# Shaping a minibinder for a RimI-like acetylase

The target is the ribosomal protein S18 acetylase RimI-like enzyme from Gammaproteobacteria.

Target sequence: MLIRPVEPSDAEPLLAMLQESGQFDDEGLLHVRDTLKNYFSGESDELWFSAEQQGLAGIAYCAPEVMTSDVWNLLMLWISPSSQRQGVGQALINQVEKELRNKHARLLLVETSSLIDFSAARAFYSKQGFINEARIRNYYAINEDKVIFTKDMQK

Starting binder: MRRFSRRERREIYRQLRALLRRLKRLIKRAARRGRGGAYYRFLKFLERVVERELSQLLPTRPV

Computed backbone of the complex, before any changes:
């Protein structure tokens, strides 16, 4: 398994993978394409990593949190269904953390939901050493809380 | 760094407002697939970036 920064030649396979997931609508994928274009132009300091395991197995996308200094937000961690439960997510997170520590980041955060559909994701973040930092009850709707996980990049 | 004329800034502002409206519609659709997932998080992040850019085109002094 190879973890490396996403390169321009990865853009179409990456977009196809997200489209095939059924989780991204076509208009939203145009925004992903534009984000990648901006990243390849060198106009941003965002992080995009791919995991390769007999083809594209997963991606991670992490960006500086708006209106902060040295805080980063894990915006995408997406693993191909055929590659799940093979340590791909852990490998991608480890690479993100390594790079963030090299950049002297303070905090890595991820925002998610209290709904049962996201229980596996919450368990994964806890297993990766993230702390369940904050819960804002009914933030999204009655009985749907915003859940924020964080990891201290300086410890 | 490139500076924008007053006319260019007005056009950028209009384009960002239009983008923000489209993002809000996309976010509403994405919420149906779950607000804890990558798609929703990605769109909400873009929304915040656009909002920051819009605020940078407004006067910095309160009225």
């Amino acid at each position: 398994m190879l973890i490396r920064p996403v390169e321009p030649s990865d853009a179409e396979p990456l977009l196809a993978m997200l489209q095939e997931s059924g989780q991204f609508d076509d208009e939203g994928l145009l925004h992903v394409r534009d984000t990648l274009k901006n990243y390849f132009s060198g106009e941003s300091d965002e992080l995009w990593f791919s995991a390769e395991q007999q083809g594209l197995a997963g991606i991670a996308y992490c960006a500086p949190e708006v209106m902060t200094s040295d805080v980063w937000n894990l915006l995408m961690l997406w693993i191909s269904p055929s590659s799940q439960r093979q340590g791909v997510g852990q490998a991608l997170i480890n690479q993100v953390e390594k790079e963030l520590r090299n950049k002297h980041a303070r905090l890595l955060l991820v925002e998610t939901s209290s709904l049962i559909d996201f229980s596996a994701a919450r368990a994964f973040y806890s297993k990766q050493g993230f702390i369940n930092e904050a819960r804002i009850r009914n933030y999204y709707a009655i009985n749907e809380d915003k859940v924020i996980f964080t990891k201290d990049m300086q410890k | 760094m490139r500076r924008f004329s007053r006319r260019e800034r007005r056009e950028i502002y209009r384009q960002l407002r239009a983008l923000l409206r489209r993002l809000k519609r996309l976010i509403k659709r994405a919420a149906r697939r779950g607000r804890g997932g990558a798609y929703y998080r990605f769109l909400k992040f873009l929304e915040r970036v656009v909002e920051r850019e819009l605020s940078q085109l407004l006067p910095t002094r309160p009225v």

The structures here, like every change in binding, come from computation and not from measurement.

## Both helices and the loop between them

What do Arg29Asn and Tyr40Lys do to the starting binder? Predicted binding is greatly reduced. Arg29, on the first helix, forms salt bridges with the target's Asp25 and Glu27, while Tyr40, on the second, rests against the target's Tyr140. Asparagine gives up the charge and lysine the ring. The variant cannot be placed reliably, so either loss could matter. The starting design remains the parent, the design on which the next round builds.

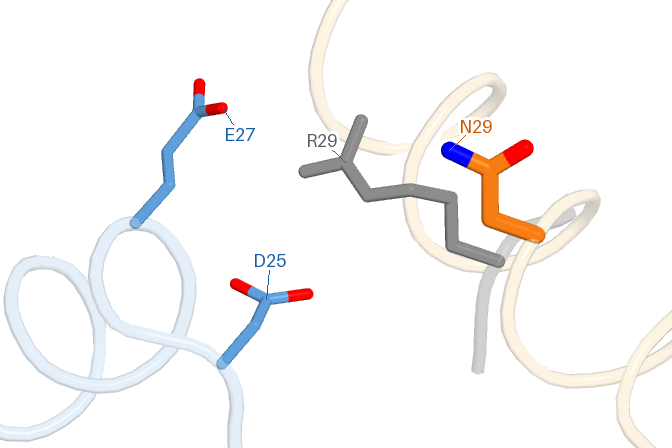
Arg29Asn laid onto the earlier pose near Asp25 and Glu27, with the old side chain gray, the new one orange and target residues blue. Only one of the repeated predictions is pictured each time, with dashes for its possible hydrogen bonds; the description keeps to bonds found in a majority of the models.

How does the binder take Leu23Thr and Phe45Leu? It comes out far behind in the prediction. Leu23 lies against the target's His31, but threonine finds no lasting partner. Phe45 covers the target's Ala63, Val66 and Leu75, whereas leucine meets Met67 in a different binding pose. Shrinking both hydrophobic side chains may unsettle the original fit.

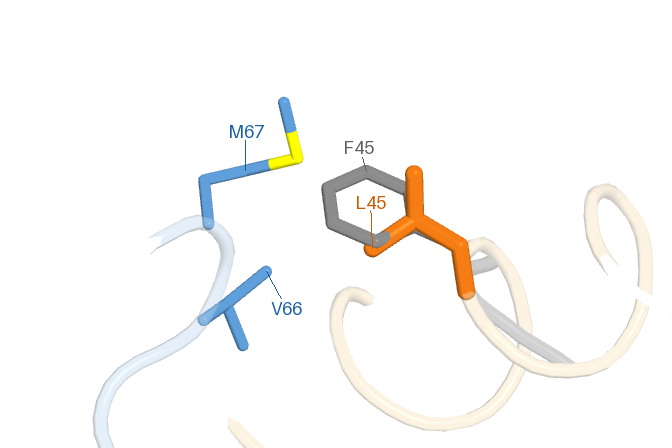
Phe45Leu by the target's Val66 and Met67, with the old binder laid onto the new pose.

What about Arg35Lys with Arg52Met? Computed binding goes down sharply. From the binder's loop, Arg35 leans on the target's Tyr140 and pairs with Glu144. Farther along, Arg52 lies across the target's Val66 and Met67. Lysine keeps the charge but lacks arginine's broad, flat tip, which may matter here, though the variant's placement is too uncertain to tell.

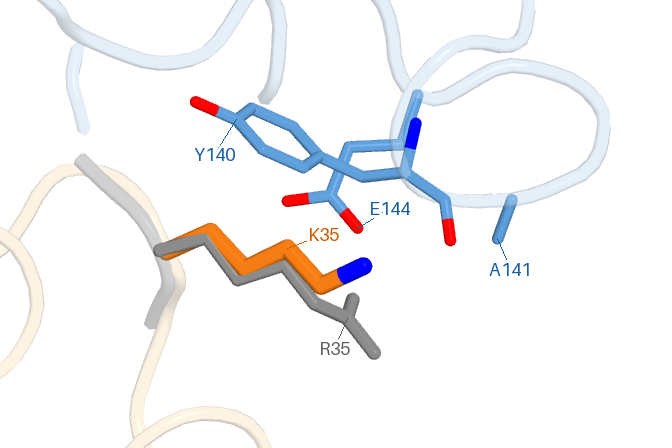
Arg35Lys laid onto the earlier pose beside the target's Tyr140 and Glu144.

How do Phe45His and Arg52His fare? They are predicted to strengthen binding greatly, and the variant becomes the parent. Of their predecessors' target partners, His45 keeps Leu75 and His52 keeps Met67, while the binder's Arg41 gains contact with Leu75. A compact, polar ring may suit one of these sites, but the contacts do not explain so large a gain.

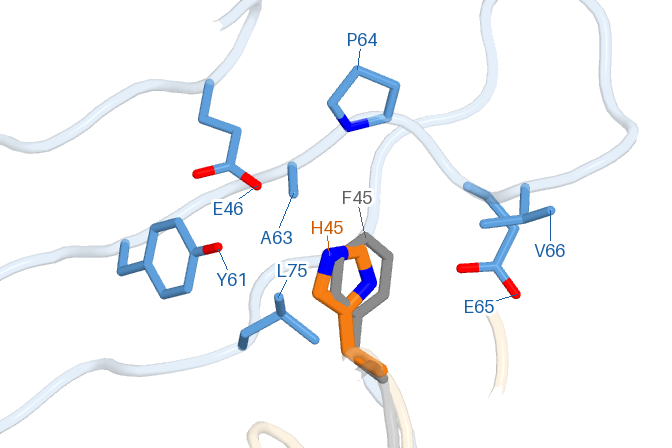
Phe45His among the target's Ala63, Val66 and Leu75.

## The loop and the pocket around the target's Met76

What happens with Arg33Lys and Gly36Ala? Predicted binding is reduced. Arg33 rests on the target's Gln23, while lysine only grazes Asp25. Gly36 makes a backbone hydrogen bond to the target's Thr112, which alanine trades for contact with Ser113, Phe118 and Tyr140. The binder's Arg35 also loses its salt bridge to the target's Glu144. Even a methyl group may be enough to shift this loop.

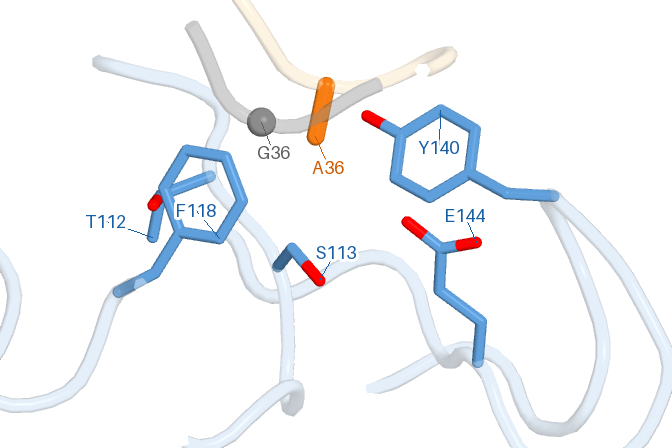
Gly36Ala near the target's Thr112, Ser113, Phe118 and Tyr140.

Where do Ala38Met and Tyr39Glu leave the design? Predicted binding is essentially unchanged, and the parent stays. Ala38 reaches only the target's Met76, while methionine extends to Gln23, Phe24 and Trp78 as well. Glu39, however, gives up much of tyrosine's spread over the target's Gln23, Phe24, Asp25 and Gly28, and brings a negative charge near Asp25. A gain and a loss may be cancelling.

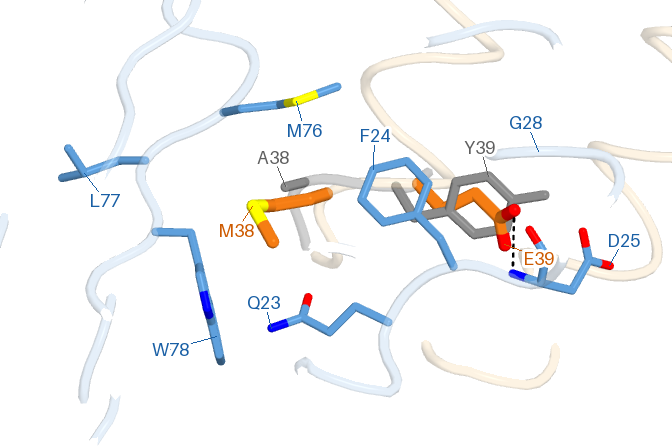
Ala38Met and Tyr39Glu beside the target's Phe24, Asp25, Met76 and Trp78.

And if Ala38Met is paired with Arg22Glu? This variant comes out ahead in the prediction and becomes the parent. With Tyr39 intact, Met38 nestles among the target's Leu18, Gln23, Phe24, Met76 and Trp78, a largely hydrophobic pocket suited to a flexible, nonpolar chain. Arg22 only skims the target's Glu27, whereas Glu22 hydrogen-bonds to His31, despite possible repulsion from Glu27. The binder's Arg25 also gains a salt bridge to Glu27. Filling the pocket is a plausible cause, though the round does not isolate it.

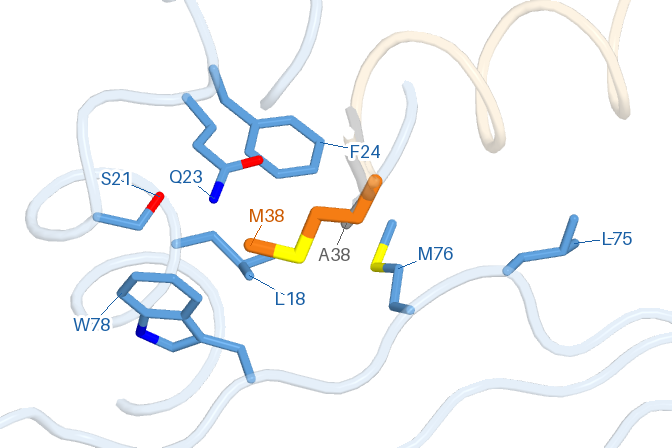
Ala38Met amid the target's Leu18, Phe24, Met76 and Trp78.

What comes of Leu23Ala and Arg33Phe? Computed binding holds about level, so neither is kept. In this parent, Leu23 hardly reaches the target's His31, leaving alanine little to lose. Phe33 gives up arginine's hydrogen bond to the backbone of the target's Gly22 but spreads over Gln23, Phe24 and Asp25, perhaps an even exchange.

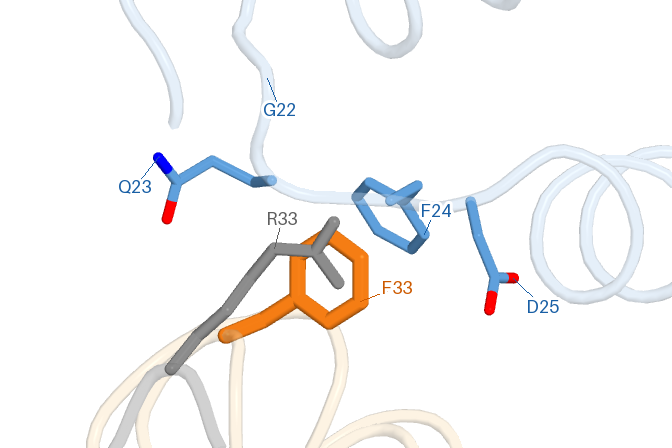
Arg33Phe along the target's Gly22, Gln23, Phe24 and Asp25.

## The faces toward the target's Glu27 and Val66

How does the parent respond to Leu26Arg and Arg48Gln? The variant is predicted to bind much more weakly. Leu26 sits against the target's Glu27, and arginine adds a salt bridge there, but the binder's Arg25 loses its own. Meanwhile, Arg48's salt bridges to the target's Glu65 and Glu111 give way to a neutral glutamine resting on Val66. The new charge pair apparently cannot make up for the lost ones.

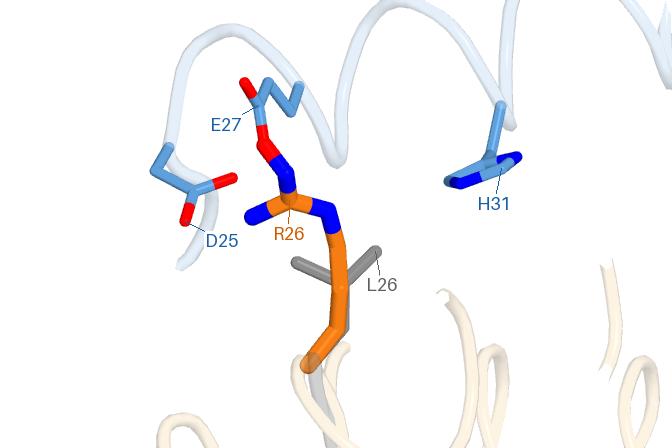
Leu26Arg near the target's Asp25, Glu27 and His31.

What is the effect of Glu22Asp and Leu23Tyr? The prediction shows no real change in binding, and the parent stands. The shorter Asp22 loses glutamate's hydrogen bond to the target's His31, while Tyr23 settles against that histidine more fully than leucine does. One contact may simply replace the other.

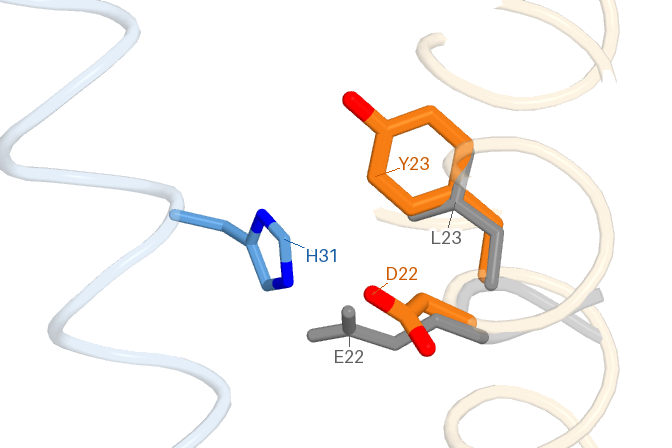
Glu22Asp and Leu23Tyr beside the target's His31.

What if Leu26Arg comes with Tyr40Leu? Predicted binding falls steeply. Arg26 now pairs with the target's Asp25, and Leu40 lies closer against the target's Tyr140 than tyrosine does in this parent. Yet the binder loses the bridge from Arg25 to the target's Glu27, the bond from Gly36 to Thr112 and the contact of Met38 with Leu18. Both Arg26 variants disrupt Arg25's bridge, which suggests that neighboring arginines compete for this acidic patch.

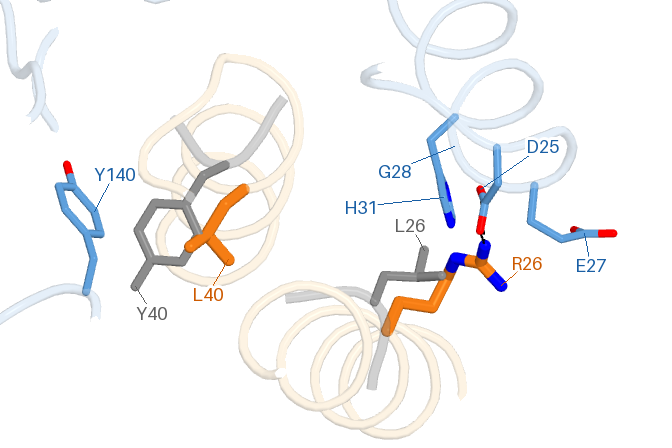
Leu26Arg and Tyr40Leu with the target's Asp25, Glu27 and Tyr140.

How do Val49Thr and His52Ile compare with the parent? They come out about even in the prediction and are not carried forward. The more polar Thr49 loosens valine's contact with the target's Val66, while Ile52 meets Met67 just as histidine does. The binder's Arg48 picks up Val66, and His45 gains a hydrogen bond to the target's Glu46. This end of the helix seems accommodating.

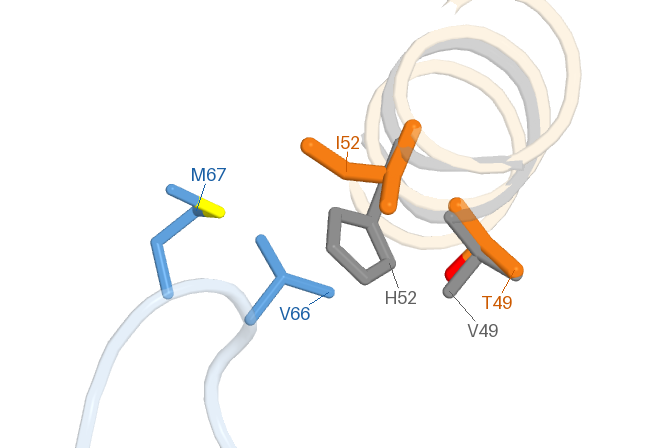
Val49Thr and His52Ile facing the target's Val66 and Met67.

What follows from Leu19Lys and Arg29Lys? Predicted binding hardly moves, and the parent is retained. Lys19 makes fuller contact with the target's His31 than leucine does, while Lys29 lets go of arginine's salt bridges and only brushes the target's Asp25 and Glu27. A nearby positive charge may be enough, or Lys19 may compensate.

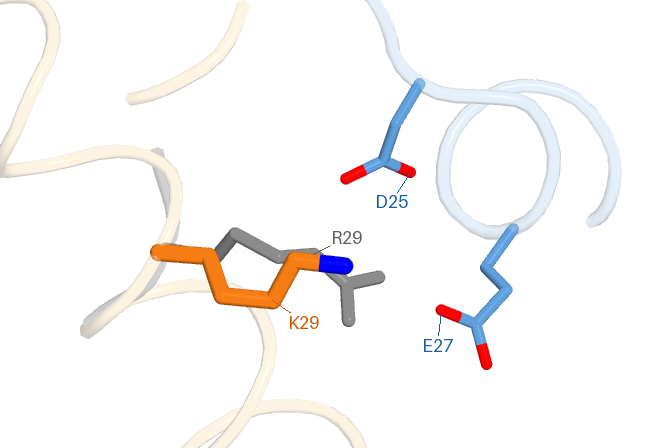
Arg29Lys opposite the target's Asp25 and Glu27.

## Around the target's His31 and its strands

What do Glu22Lys and Arg41Glu bring? Computed binding goes down. Lys22 drops the hydrogen bond to the target's His31 and finds no stable replacement. Arg41 lies along the target's Val110 and Glu111 and hydrogen-bonds to the backbone of Leu75 and Glu111. Glutamate cannot donate those bonds and puts a negative charge beside Glu111. Although it gains a hydrogen bond to the target's Tyr140, this charge reversal looks the likelier cost.

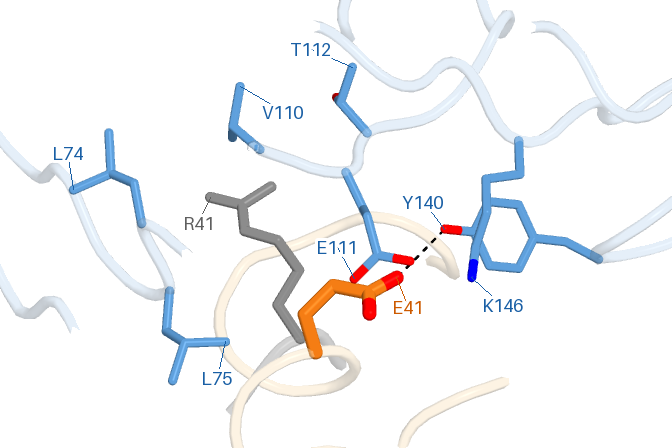
Arg41Glu among the target's Leu75, Val110, Glu111 and Tyr140.

How about Glu22Ala and Arg33Gln? Predicted binding stays about the same, as does the parent. Ala22 cannot hydrogen-bond to the target's His31, but it also removes a negative charge near Glu27. Gln33 keeps arginine's contact with the target's Gln23 and bonds to that residue's backbone instead of Gly22's. Neither position appears to need its charge.

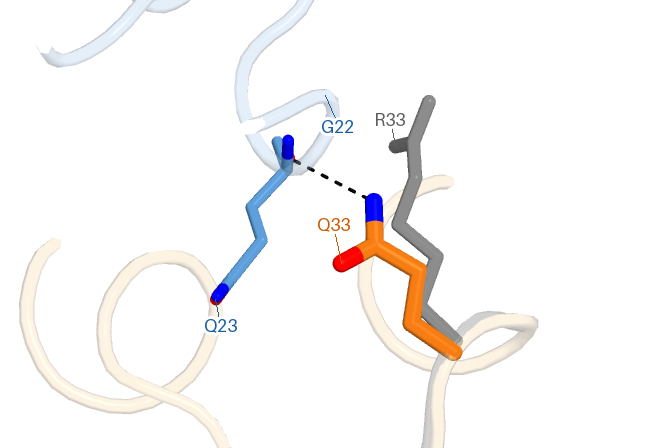
Arg33Gln next to the target's Gly22 and Gln23.

What results from Glu22Asn and Leu26Tyr? The pair is predicted to weaken binding. Asn22 loses the bond to the target's His31, while Tyr26 keeps leucine's contact with Glu27 and extends to His31. The binder's Arg25 again loses its bridge to Glu27. That has now happened with each larger side chain at position 26, so crowding is a reasonable guess.

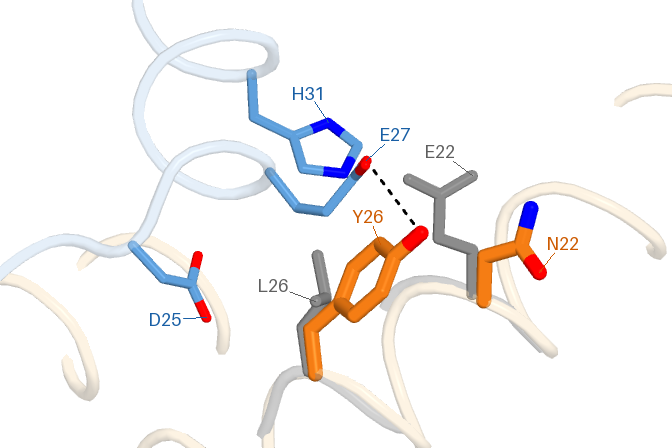
Leu26Tyr and Glu22Asn near the target's Glu27 and His31.

How does the design fare with Arg29Trp and Phe42Thr? It ends up far behind in the prediction, without a dependable pose. Tryptophan removes the charge facing the target's Asp25 and Glu27. Phe42 sits among the target's His31, Val32, Thr35, Tyr61 and Met76, a space that a small, polar threonine would struggle to fill. Either substitution could account for the drop.

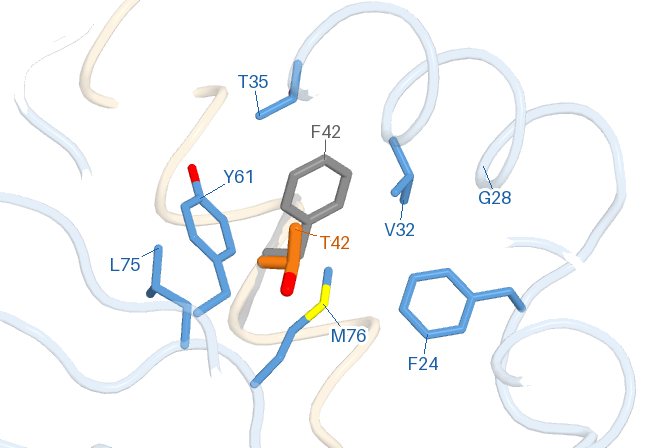
Phe42Thr laid onto the earlier pose among the target's Val32, Thr35, Tyr61 and Met76.

What about Glu22Arg together with His52Met? Computed binding is much as before, and the parent stays. Arg22 gives up the bond to the target's His31 and only skims Glu27, while Met52 adds the target's Val66 to histidine's contact with Met67. Since both look tolerable here, Met38 probably drove the gain when it arrived with Glu22, and Arg35Lys becomes the stronger suspect in its earlier pairing with Arg52Met.

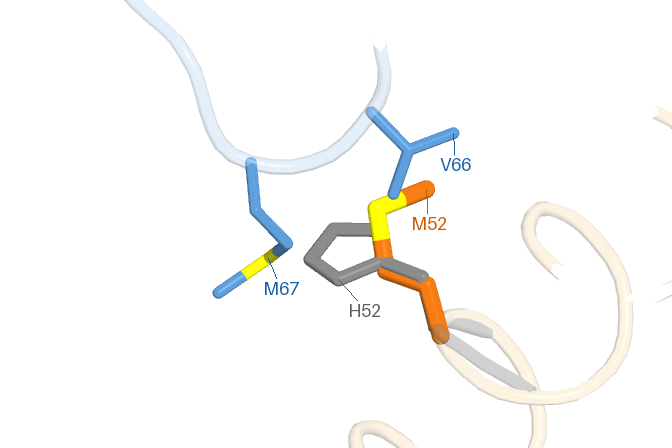
His52Met against the target's Val66 and Met67.

What happens when Arg25Ala joins His45Ala? The variant is predicted to bind more weakly. Ala25 cannot keep arginine's salt bridge to the target's Glu27. Ala45 still touches the target's Leu75 but loses Ala63, which histidine reaches in this parent. Both truncations remove a contact, and their costs cannot be separated.

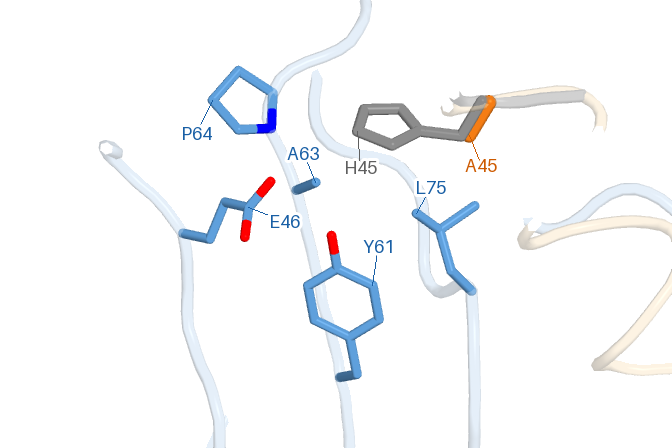
His45Ala near the target's Ala63 and Leu75.

## What the target asks of a binder

The best design carries Arg22Glu, Ala38Met, Phe45His and Arg52His. It is predicted to bind much more tightly than the starting binder, with a confidently modelled interface.

Final binder: MRRFSRRERREIYRQLRALLRELKRLIKRAARRGRGGMYYRFLKHLERVVEHELSQLLPTRPV

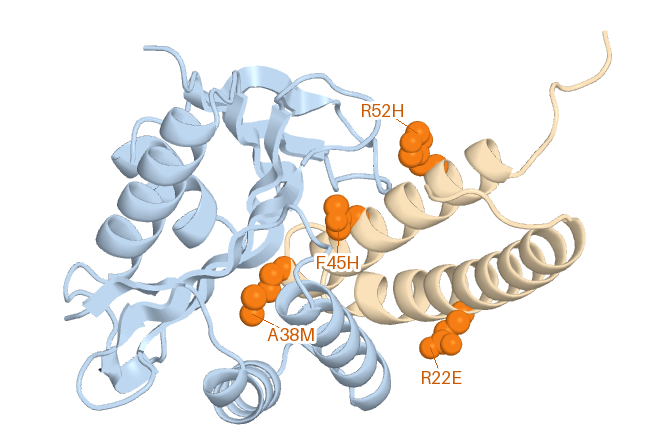
The final complex, with the target pale blue, the binder pale orange and side chains that differ from the start as orange spheres.

Because substitutions came in pairs, preferences at single positions are inferences. The predictions favor a second helix with a long, nonpolar Met38 in the pocket by the target's Met76 and Trp78, aromatic Tyr39 over its Phe24, and bulky Phe42 by its Val32 and Tyr61. At binder position 45, facing the target's Ala63 and Leu75, the favored designs carry histidine.

Around this core, the predictions favor positive side chains toward the target's acidic residues: Arg25 and either arginine or lysine at 29 toward Asp25 and Glu27, Arg35 toward Glu144, and Arg41 and Arg48 toward Glu111 and Glu65. They also favor keeping the binder's small Gly36, moderately sized Leu26 and Tyr40, although Tyr40's slight contact does not explain why. Binder positions 22, 23, 33 and 52 each accept several side chains.

The changes to avoid, by these predictions, are added bulk at position 26, a negative charge at 41, a small side chain at 42 and the removal of positive charges facing the target's acidic patches. A new contact is of doubtful value when it displaces ones the binder already makes.